# Designing a minibinder for a Bacteroidales methylated-DNA--protein-cysteine methyltransferase

The target is methylated-DNA--protein-cysteine methyltransferase from Bacteroidales.

Target sequence: MKAFLQSPVGVIEIEETNGFISALRIVSEIVQTDETLVSVLDEAIRQLKEYFAGERKTFDLPLAQEGTSFQEKAWDYLNTIPYGETVSYKQEAISIGSPKGCRAVGSANGKNNIAIIVPCHRVVNEGGKLGGYAYGLEVKKKLLELESRQKKIF

Starting binder: QSDAEKILRLAARRIRRLARRLAAARAAYARTGDPDDKERIRSLLRRLRRTIKAFLEAERAAQ

Backbone model:
Amino acid sequence: MKAFLQSPVGVIEIEETNGFISALRIVSEIVQTDETLVSVLDEAIRQLKEYFAGERKTFDLPLAQEGTSFQEKAWDYLNTIPYGETVSYKQEAISIGSPKGCRAVGSANGKNNIAIIVPCHRVVNEGGKLGGYAYGLEVKKKLLELESRQKKIF
Amino acid sequence: QSDAEKILRLAARRIRRLARRLAAARAAYARTGDPDDKERIRSLLRRLRRTIKAFLEAERAAQ
């Protein structure tokens, strides 16, 4: 099942499978579909609205992602990066037991199919350069600025 | 069928990964007493409970 949300970074498409969030994409337009009550999608929409309003810093949703063992370790690590903070690709690589794997973690981050909720936007190059992002650097910058403003407020 | 079996397999893998990370975080806290390690334990427990609950619900729905 899919749901859509307007956001400051574009239209968000959220997909669930068997009660798990299985994808989040930033898309060009809303695809009109029949309304169906799916509790996990309703909850994801609520949490995303709170996140963009600056009221939520962590997501509490059941997630299902498929990848290699390396990719799944990398995505699990991303969920440990606090709201409003960043880490380097090198630190991510070290933390998952592959200290020389900076390019490999960058590739794994680019294949993250649950954007925002699994926060690959919080990984940057040494010195704070953005690096890459699946939905473009403008979106990455907006997400980081959103989180920085809310952290600065308190 | 294939989608439901895949989701349950993915969830089971994530449960095992979260459990391993929880064990490591507990071991680190036992050595260090660092409050950051204690908060890591709490976060992992919350995620583990959420994933197990959803796994059991999905397993029931598949029958």
């Amino acid at each position: 099942m899919k749901a859509f949300l307007q956001s400051p970074v574009g239209v968000i498409e959220i997909e669930e499978t068997n009660g798990f969030i299985s994808a989040l994409r930033i898309v060009s337009e809303i695809v009109q579909t029949d309304e169906t009550l799916v509790s996990v999608l309703d909850e994801a929409i609520r949490q995303l609205k709170e996140y963009f309003a600056g009221e939520r810093k962590t997501f509490d949703l059941p997630l299902a992602q498929e990848g290699t063992s390396f990719q799944e370790k990398a995505w699990d690590y991303l969920n440990t990066i606090p709201y409003g903070e960043t880490v380097s690709y090198k630190q991510e690589a070290i933390s998952i037991g592959s200290p020389k794997g900076c390019r490999a973690v960058g590739s794994a981050n680019g294949k993250n199919n649950i954007a925002i909720i699994v926060p690959c936007h919080r990984v940057v190059n040494e010195g704070g350069k953005l690096g890459g992002y699946a939905y473009g650097l403008e979106v990455k910058k907006k997400l980081l600025e959103l989180e920085s403003r809310q952290k600065k407020i308190f | 069928q294939s989608d439901a079996e895949k989701i349950l397999r993915l969830a089971a893998r994530r449960i095992r990964r979260l459990a391993r990370r929880l064990a490591a975080a507990r071991a680190a806290y036992a050595r260090t007493g660092d409050p950051d390690d204690k908060e890591r334990i709490r976060s992992l427990l919350r995620r583990l409970r959420r994933t197990i609950k959803a796994f059991l619900e999905a397993e029931r729905a598949a029958q």

All structures and outcomes here are computed predictions, not measurements, so real binding may differ.

## 1. p.Lys6Arg

With p.Lys6Arg in the binder's first helix, the variant ranks higher than the starting design. Lys6 packs against the target's loop residue Glu66 and forms a salt bridge with it; arginine keeps only the bridge. Its broad guanidinium group suits a carboxylate, but the contacts show no clear reason for the gain. This becomes the parent sequence.

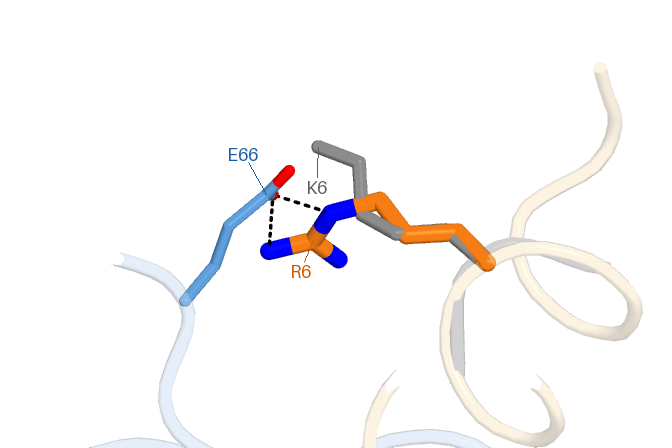
p.Lys6Arg beside target Glu66, with the old side chain in gray, the new one in orange and target residues in blue. In every panel, a dashed line is a polar contact in that particular model; the discussion ignores those that don't recur across predictions.

## 2. p.Leu10Ala, p.Arg46Asn and p.Phe55Leu

Together, p.Leu10Ala, p.Arg46Asn and p.Phe55Leu rank lower than the parent sequence. Binder Leu10 rests on target Gln65 and Glu66, whereas alanine reaches only Glu66. In the second helix, Asn46 loses arginine's contact with target Asp60, and residue 55 still only grazes target Phe20. Thinner packing is a plausible cause, though no one mutation can be blamed. The set is dropped.

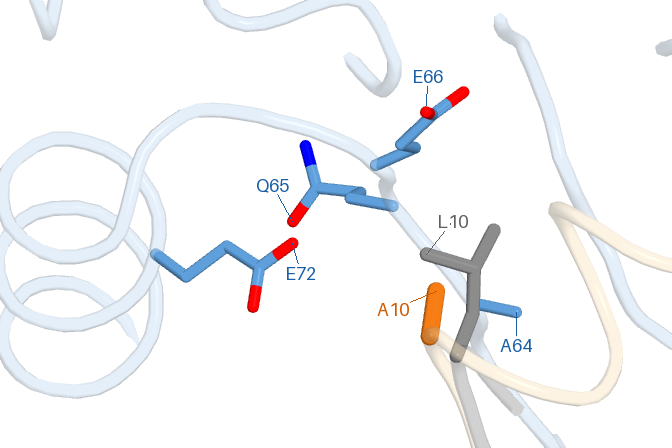
p.Leu10Ala with target Ala64, Gln65, Glu66 and Glu72.

## 3. p.Asp3Tyr, p.Arg46Leu and p.Arg50Glu

The variant carrying p.Asp3Tyr, p.Arg46Leu and p.Arg50Glu ranks far lower, and its placement on the target is too uncertain to read contacts from. In the parent sequence, Asp3 brushes target Thr17 and Asn18, Arg46 lies against target Asp60, and Arg50 forms a salt bridge with Asp60 while covering Leu61 and Pro62. Replacing both arginines, one with an acid, probably suits that acidic site poorly. Nothing is kept.

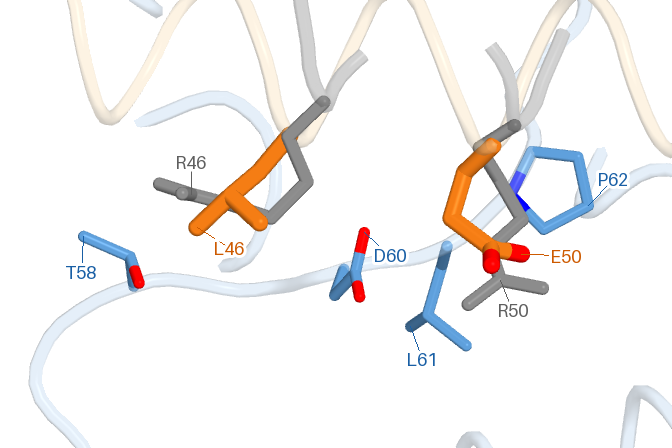
p.Arg50Glu and p.Arg46Leu near target Thr58, Asp60, Leu61 and Pro62.

## 4. p.Ala54Ile

On its own, p.Ala54Ile ranks far lower and leaves no reliable predicted arrangement. Binder Ala54, in the second helix, fits against target Phe20 and Pro62. These are good partners for a hydrophobic residue, so the likely trouble is size: branched isoleucine may hold the helix away from a surface that a methyl group already reaches. Alanine stays.

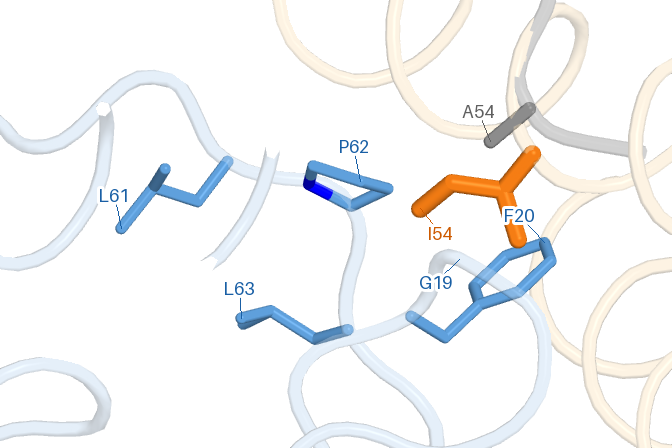
p.Ala54Ile laid onto the earlier design's pose, near target Phe20, Leu61 and Pro62.

## 5. p.Ile7Met, p.Arg14Ser and p.Arg21Phe

Combining p.Ile7Met, p.Arg14Ser and p.Arg21Phe along the first helix gives a variant that ranks far lower, with the binder shifted on the target. Met7 keeps isoleucine's contacts with target Thr17 and Phe20 but misses Asn18. Ser14 offers target Asp76 a hydrogen bond in place of a salt bridge and no longer reaches Leu63. Phe21 adds target Thr80 to arginine's contacts with Asp76 and Tyr77. Losing two positive charges near Asp76 may outweigh that extra packing, and the parent sequence stands.

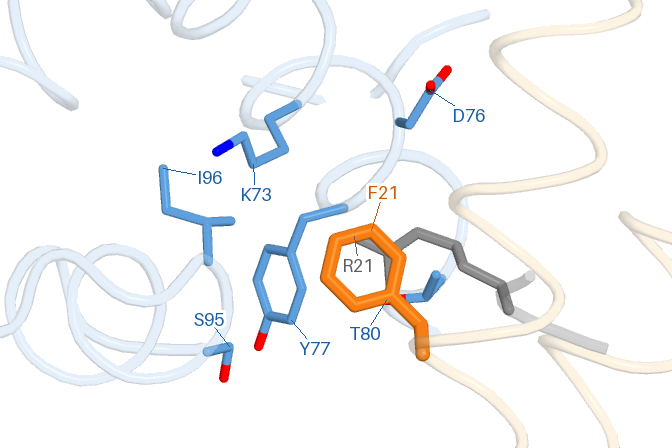
p.Arg21Phe near target Asp76, Tyr77 and Thr80.

## 6. p.Arg17Met, p.Arg50Lys and p.Phe55Leu

The ranking hardly moves with p.Arg17Met, p.Arg50Lys and p.Phe55Leu. Binder Met17 still packs on target Asp76 but gives up arginine's salt bridges to Glu72 and Asp76. Lys50 leaves target Leu61 and Pro62, pairs with Glu43 and hydrogen-bonds to the Asp60 backbone. Leu55 remains peripheral. Meanwhile, binder Arg21 and Arg46 form salt bridges to Asp76 and Asp60 respectively, so neighbouring arginines may be compensating. The variant is not adopted.

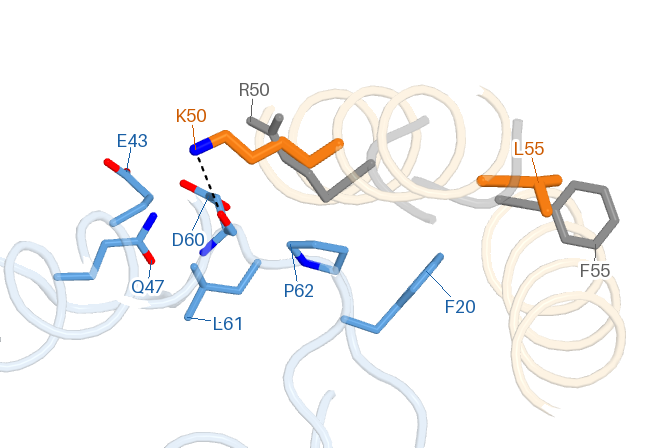
p.Arg50Lys and p.Phe55Leu with target Phe20, Glu43, Asp60 and Pro62.

## 7. p.Ile7Leu, p.Arg21Met and p.Arg46Glu

With p.Ile7Leu, p.Arg21Met and p.Arg46Glu, the design ranks far lower. Binder Leu7 touches the same target residues as isoleucine, while Met21 holds on to target Asp76 but loses Tyr77. Glu46 puts a negative charge beside target Asp60, and binder Arg50 loses its salt bridge there along with its packing on Leu61 and Pro62. Binder Asp36 also ends up near target Glu85. Charge repulsion is a reasonable suspect, and all three mutations are discarded.

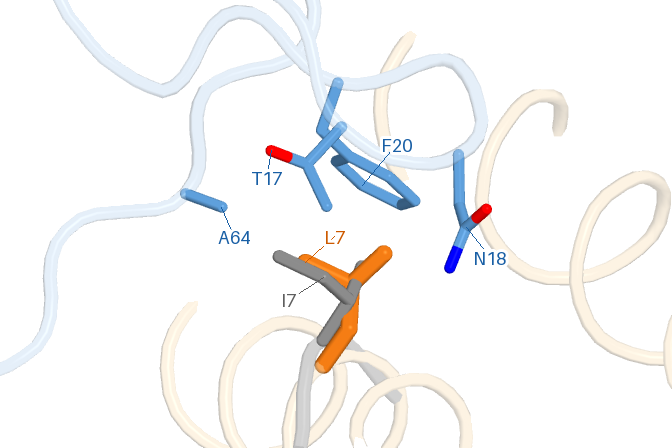
p.Ile7Leu among target Thr17, Asn18, Phe20 and Ala64.

## 8. p.Arg6Gly, p.Arg14Glu and p.Ala58Gly

Next come p.Arg6Gly, p.Arg14Glu and p.Ala58Gly, which rank lower. Binder Gly6 cannot pair with target Glu66. Glu14 loses the salt bridge to target Asp76 and only skims Leu63, and Gly58 gives up alanine's faint contacts with target Asn18 and Phe20. Binder Arg17 also loses its bridge to Asp76, although Arg21 gains one. A poorer charge match could be responsible, as could two helix-loosening glycines. The parent sequence is unchanged.

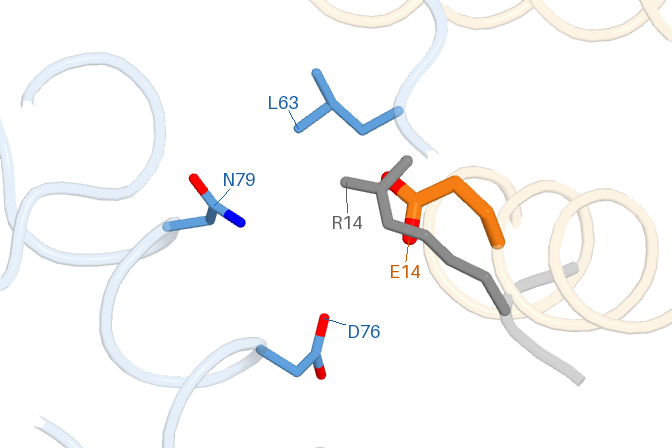
p.Arg14Glu near target Leu63, Asp76 and Asn79.

## 9. p.Ser43His, p.Arg47Gln and p.Arg50Val

In the second helix, p.Ser43His, p.Arg47Gln and p.Arg50Val produce a variant that ranks higher. Binder His43 reaches target Thr58, where serine has no stable contact. Gln47 drops arginine's packing and backbone hydrogen bond at target Asn79 and lightly touches Phe59. Val50 gives up the salt bridge but packs on target Asp60, Leu61 and Pro62.

Binder Arg46 now supplies the bridge to Asp60, and Arg21 gains one to target Asp76 as Arg14 loses its own. A compact hydrophobe on the loop with a positive charge beside it may be a better fit, but the credit belongs to the set. All three enter the parent sequence.

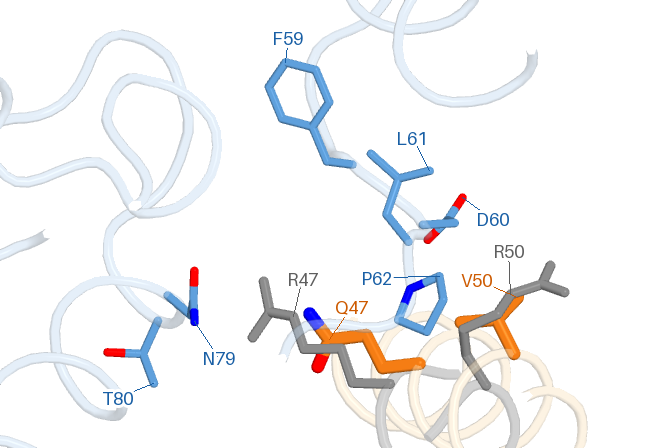
p.Arg50Val and p.Arg47Gln with target Phe59, Asp60, Leu61, Pro62 and Asn79.

## 10. p.Arg13Lys

The single mutation p.Arg13Lys ranks about level with the parent sequence. Either side chain reaches from the binder's first helix to form a salt bridge with Glu72 in a target helix, suggesting that the two positive groups are interchangeable here. Arg13 remains.

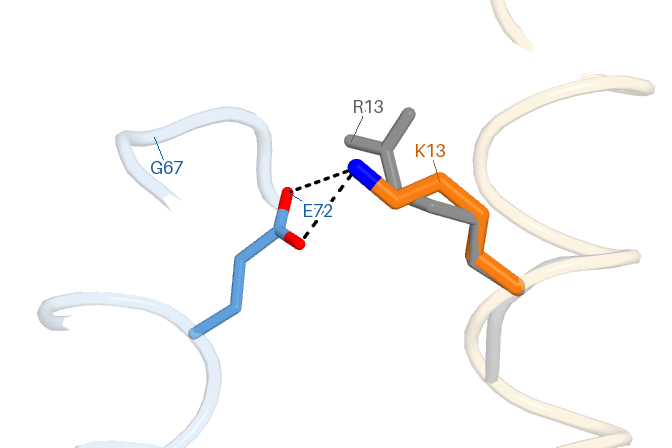
p.Arg13Lys near target Gly67 and Glu72.

## 11. p.Arg17Met, p.Arg46Asn and p.Phe55Trp

Making p.Arg17Met, p.Arg46Asn and p.Phe55Trp leaves the rank essentially unchanged. Binder Met17 and Asn46 keep packing on target Asp76 and Asp60 respectively, but the salt bridges from both positions disappear. Trp55, despite its bulk, scarcely meets target Phe20. Those bridges look dispensable in this background, which cautions against crediting the Arg46 bridge for the gain in variant 9. None of these mutations is carried forward.

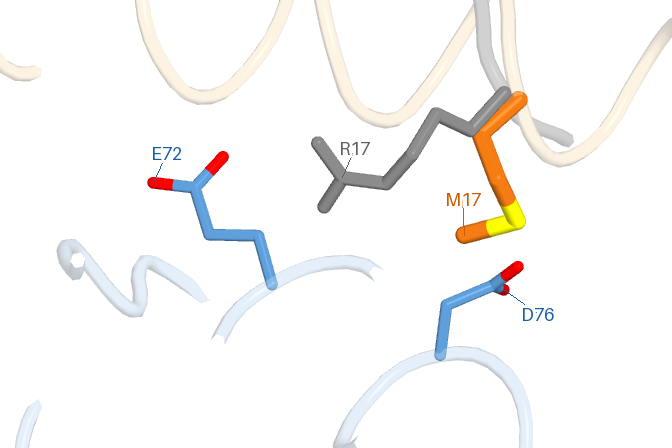
p.Arg17Met beside target Glu72 and Asp76.

## 12. p.Ile7Gln, p.Arg14Phe and p.Arg46Tyr

The combination of p.Ile7Gln, p.Arg14Phe and p.Arg46Tyr ranks far lower. Binder Gln7 hydrogen-bonds to the backbone of target Thr17 but loses Asn18 and Phe20. Phe14 still packs on target Leu63, and Tyr46 touches target Asp60 without a salt bridge. Binder His43 and Gln47 gain hydrogen bonds, while Arg9 loses its bridge to target Glu66. The new polar contacts may be a poor exchange for hydrophobic cover on Phe20, though position 7 is not tested alone. The variant is set aside.

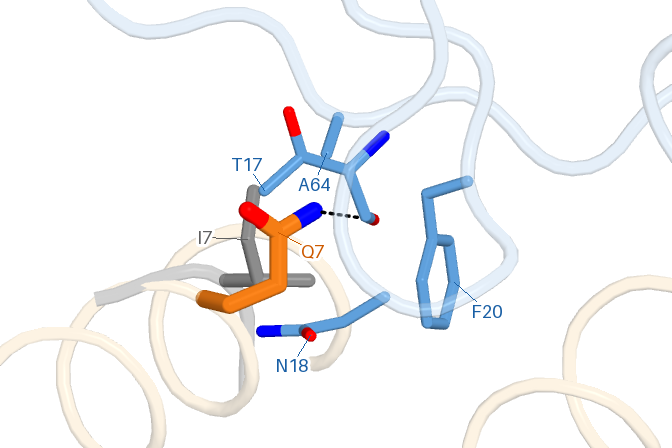
p.Ile7Gln with target Thr17, Asn18, Phe20 and Ala64.

## 13. p.Asp3Thr, p.Ala11Gly and p.Asp36Glu

Introducing p.Asp3Thr, p.Ala11Gly and p.Asp36Glu makes the design rank higher. Binder Thr3 grazes target Thr17 as well as Asn18, Gly11 touches target Phe20 less than alanine does, and residue 36 has no lasting target contact either way. Binder Arg17 regains packing on target Glu72. These small shifts do not explain the improvement, although removing an acid near a largely acidic surface might help. This is the new parent sequence.

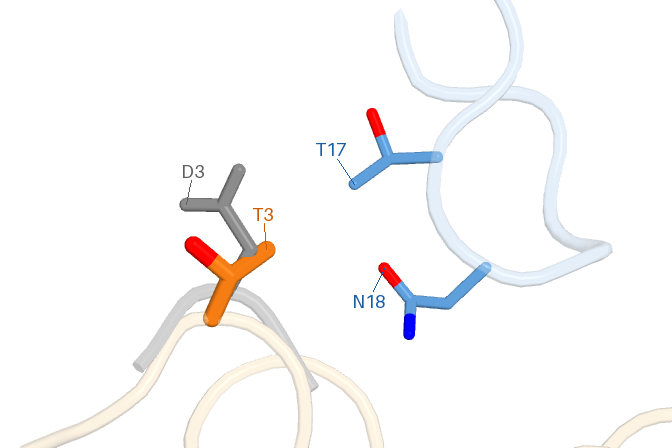
p.Asp3Thr beside target Thr17 and Asn18.

## 14. p.Arg9Lys

With p.Arg9Lys, the variant ranks about the same. Binder Arg9 forms a salt bridge with target Glu66, whereas the shorter lysine makes no consistent contact. The bridge seems to add little, perhaps because binder Arg6 also pairs with that glutamate. Arg9 is retained.

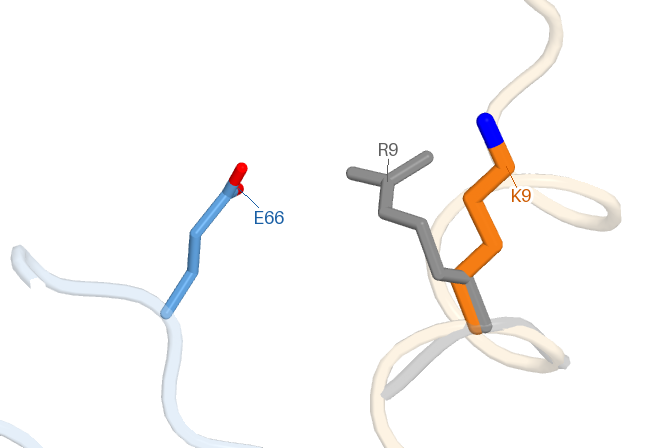
p.Arg9Lys near target Glu66.

## 15. p.Ile7Leu, p.Arg17Phe and p.His43Arg

Taken together, p.Ile7Leu, p.Arg17Phe and p.His43Arg rank lower. Binder Leu7 keeps target Thr17 and Asn18 but loses Phe20. Phe17 packs on target Asp76 without reaching Glu72, and Arg43 meets target Thr58 as histidine does. Binder Arg13 takes up a salt bridge to Asp76 as Arg21 loses one. The missing Phe20 contact may contribute, but leucine keeps it in variant 7, which also falls, so it is not a complete explanation. The parent sequence stays.

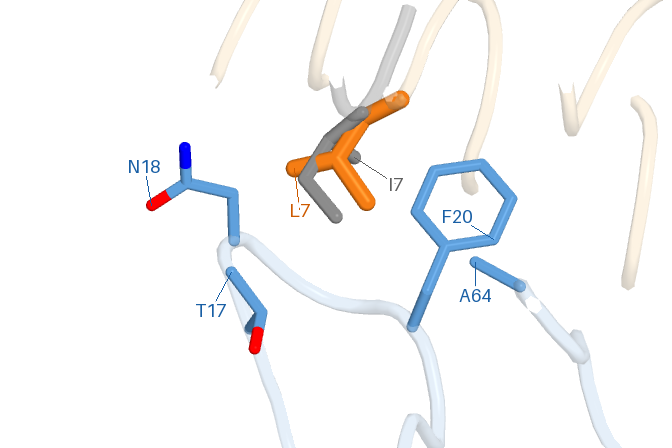
p.Ile7Leu near target Thr17, Asn18, Phe20 and Ala64.

## 16. p.Arg6Ile

For p.Arg6Ile, the rank is little changed. In the parent sequence, Arg6 both packs on target Glu66 and forms a salt bridge with it; isoleucine makes only a glancing contact. Although arginine outranks lysine in variant 1, a charge here appears optional in this background, possibly because binder Arg9 can serve Glu66. Arginine is kept.

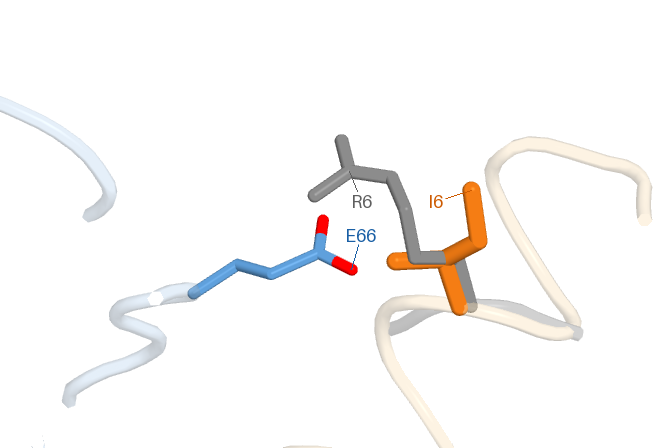
p.Arg6Ile beside target Glu66.

## What the predictions favor

The best design is variant 13, which ranks far higher than the start and has a confidently predicted interface. It carries p.Asp3Thr, p.Lys6Arg, p.Ala11Gly, p.Asp36Glu, p.Ser43His, p.Arg47Gln and p.Arg50Val.

Final binder: QSTAERILRLGARRIRRLARRLAAARAAYARTGDPEDKERIRHLLRQLRVTIKAFLEAERAAQ

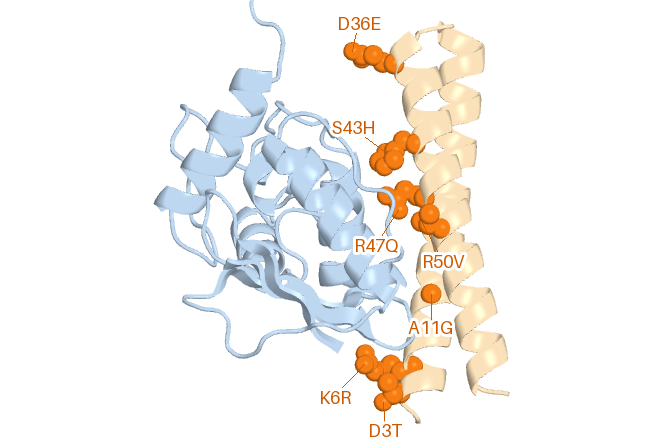
The final complex, with the target in pale blue, the binder in pale orange and side chains that differ from the start as orange spheres.

The predictions favor close hydrophobic packing around target Phe20 and the loop from Asp60 to Glu66. The clearest preference is for a small residue at binder position 54, where alanine fits against Phe20 and Pro62. Binder Val50 covers target Leu61 and Pro62, Leu10 lies along Ala64 to Glu66, and Ile7 meets Thr17, Asn18 and Phe20. Every variant replacing Ile7 ranks lower, though always with other mutations present.

Around this packing, the predictions favor positive side chains facing the target's acids: binder positions 6 and 9 at Glu66, 13 at Glu72, 17 and 21 at Asp76, and 46 at Asp60. Several individual salt bridges can go without a clear penalty, so the overall charge match may matter more than any one pair. Binder Arg14, against target Leu63, and Arg21 are worth keeping, since the combinations replacing them all rank lower. Polar His43 and Gln47 suit target Thr58 and the Phe59 backbone, while position 55 appears tolerant.

The changes to avoid are added bulk at binder position 54 and, on the weaker evidence of combined mutations, replacing Ile7, trimming Leu10, or placing acids at 14, 46 or 50, near the target's own aspartates.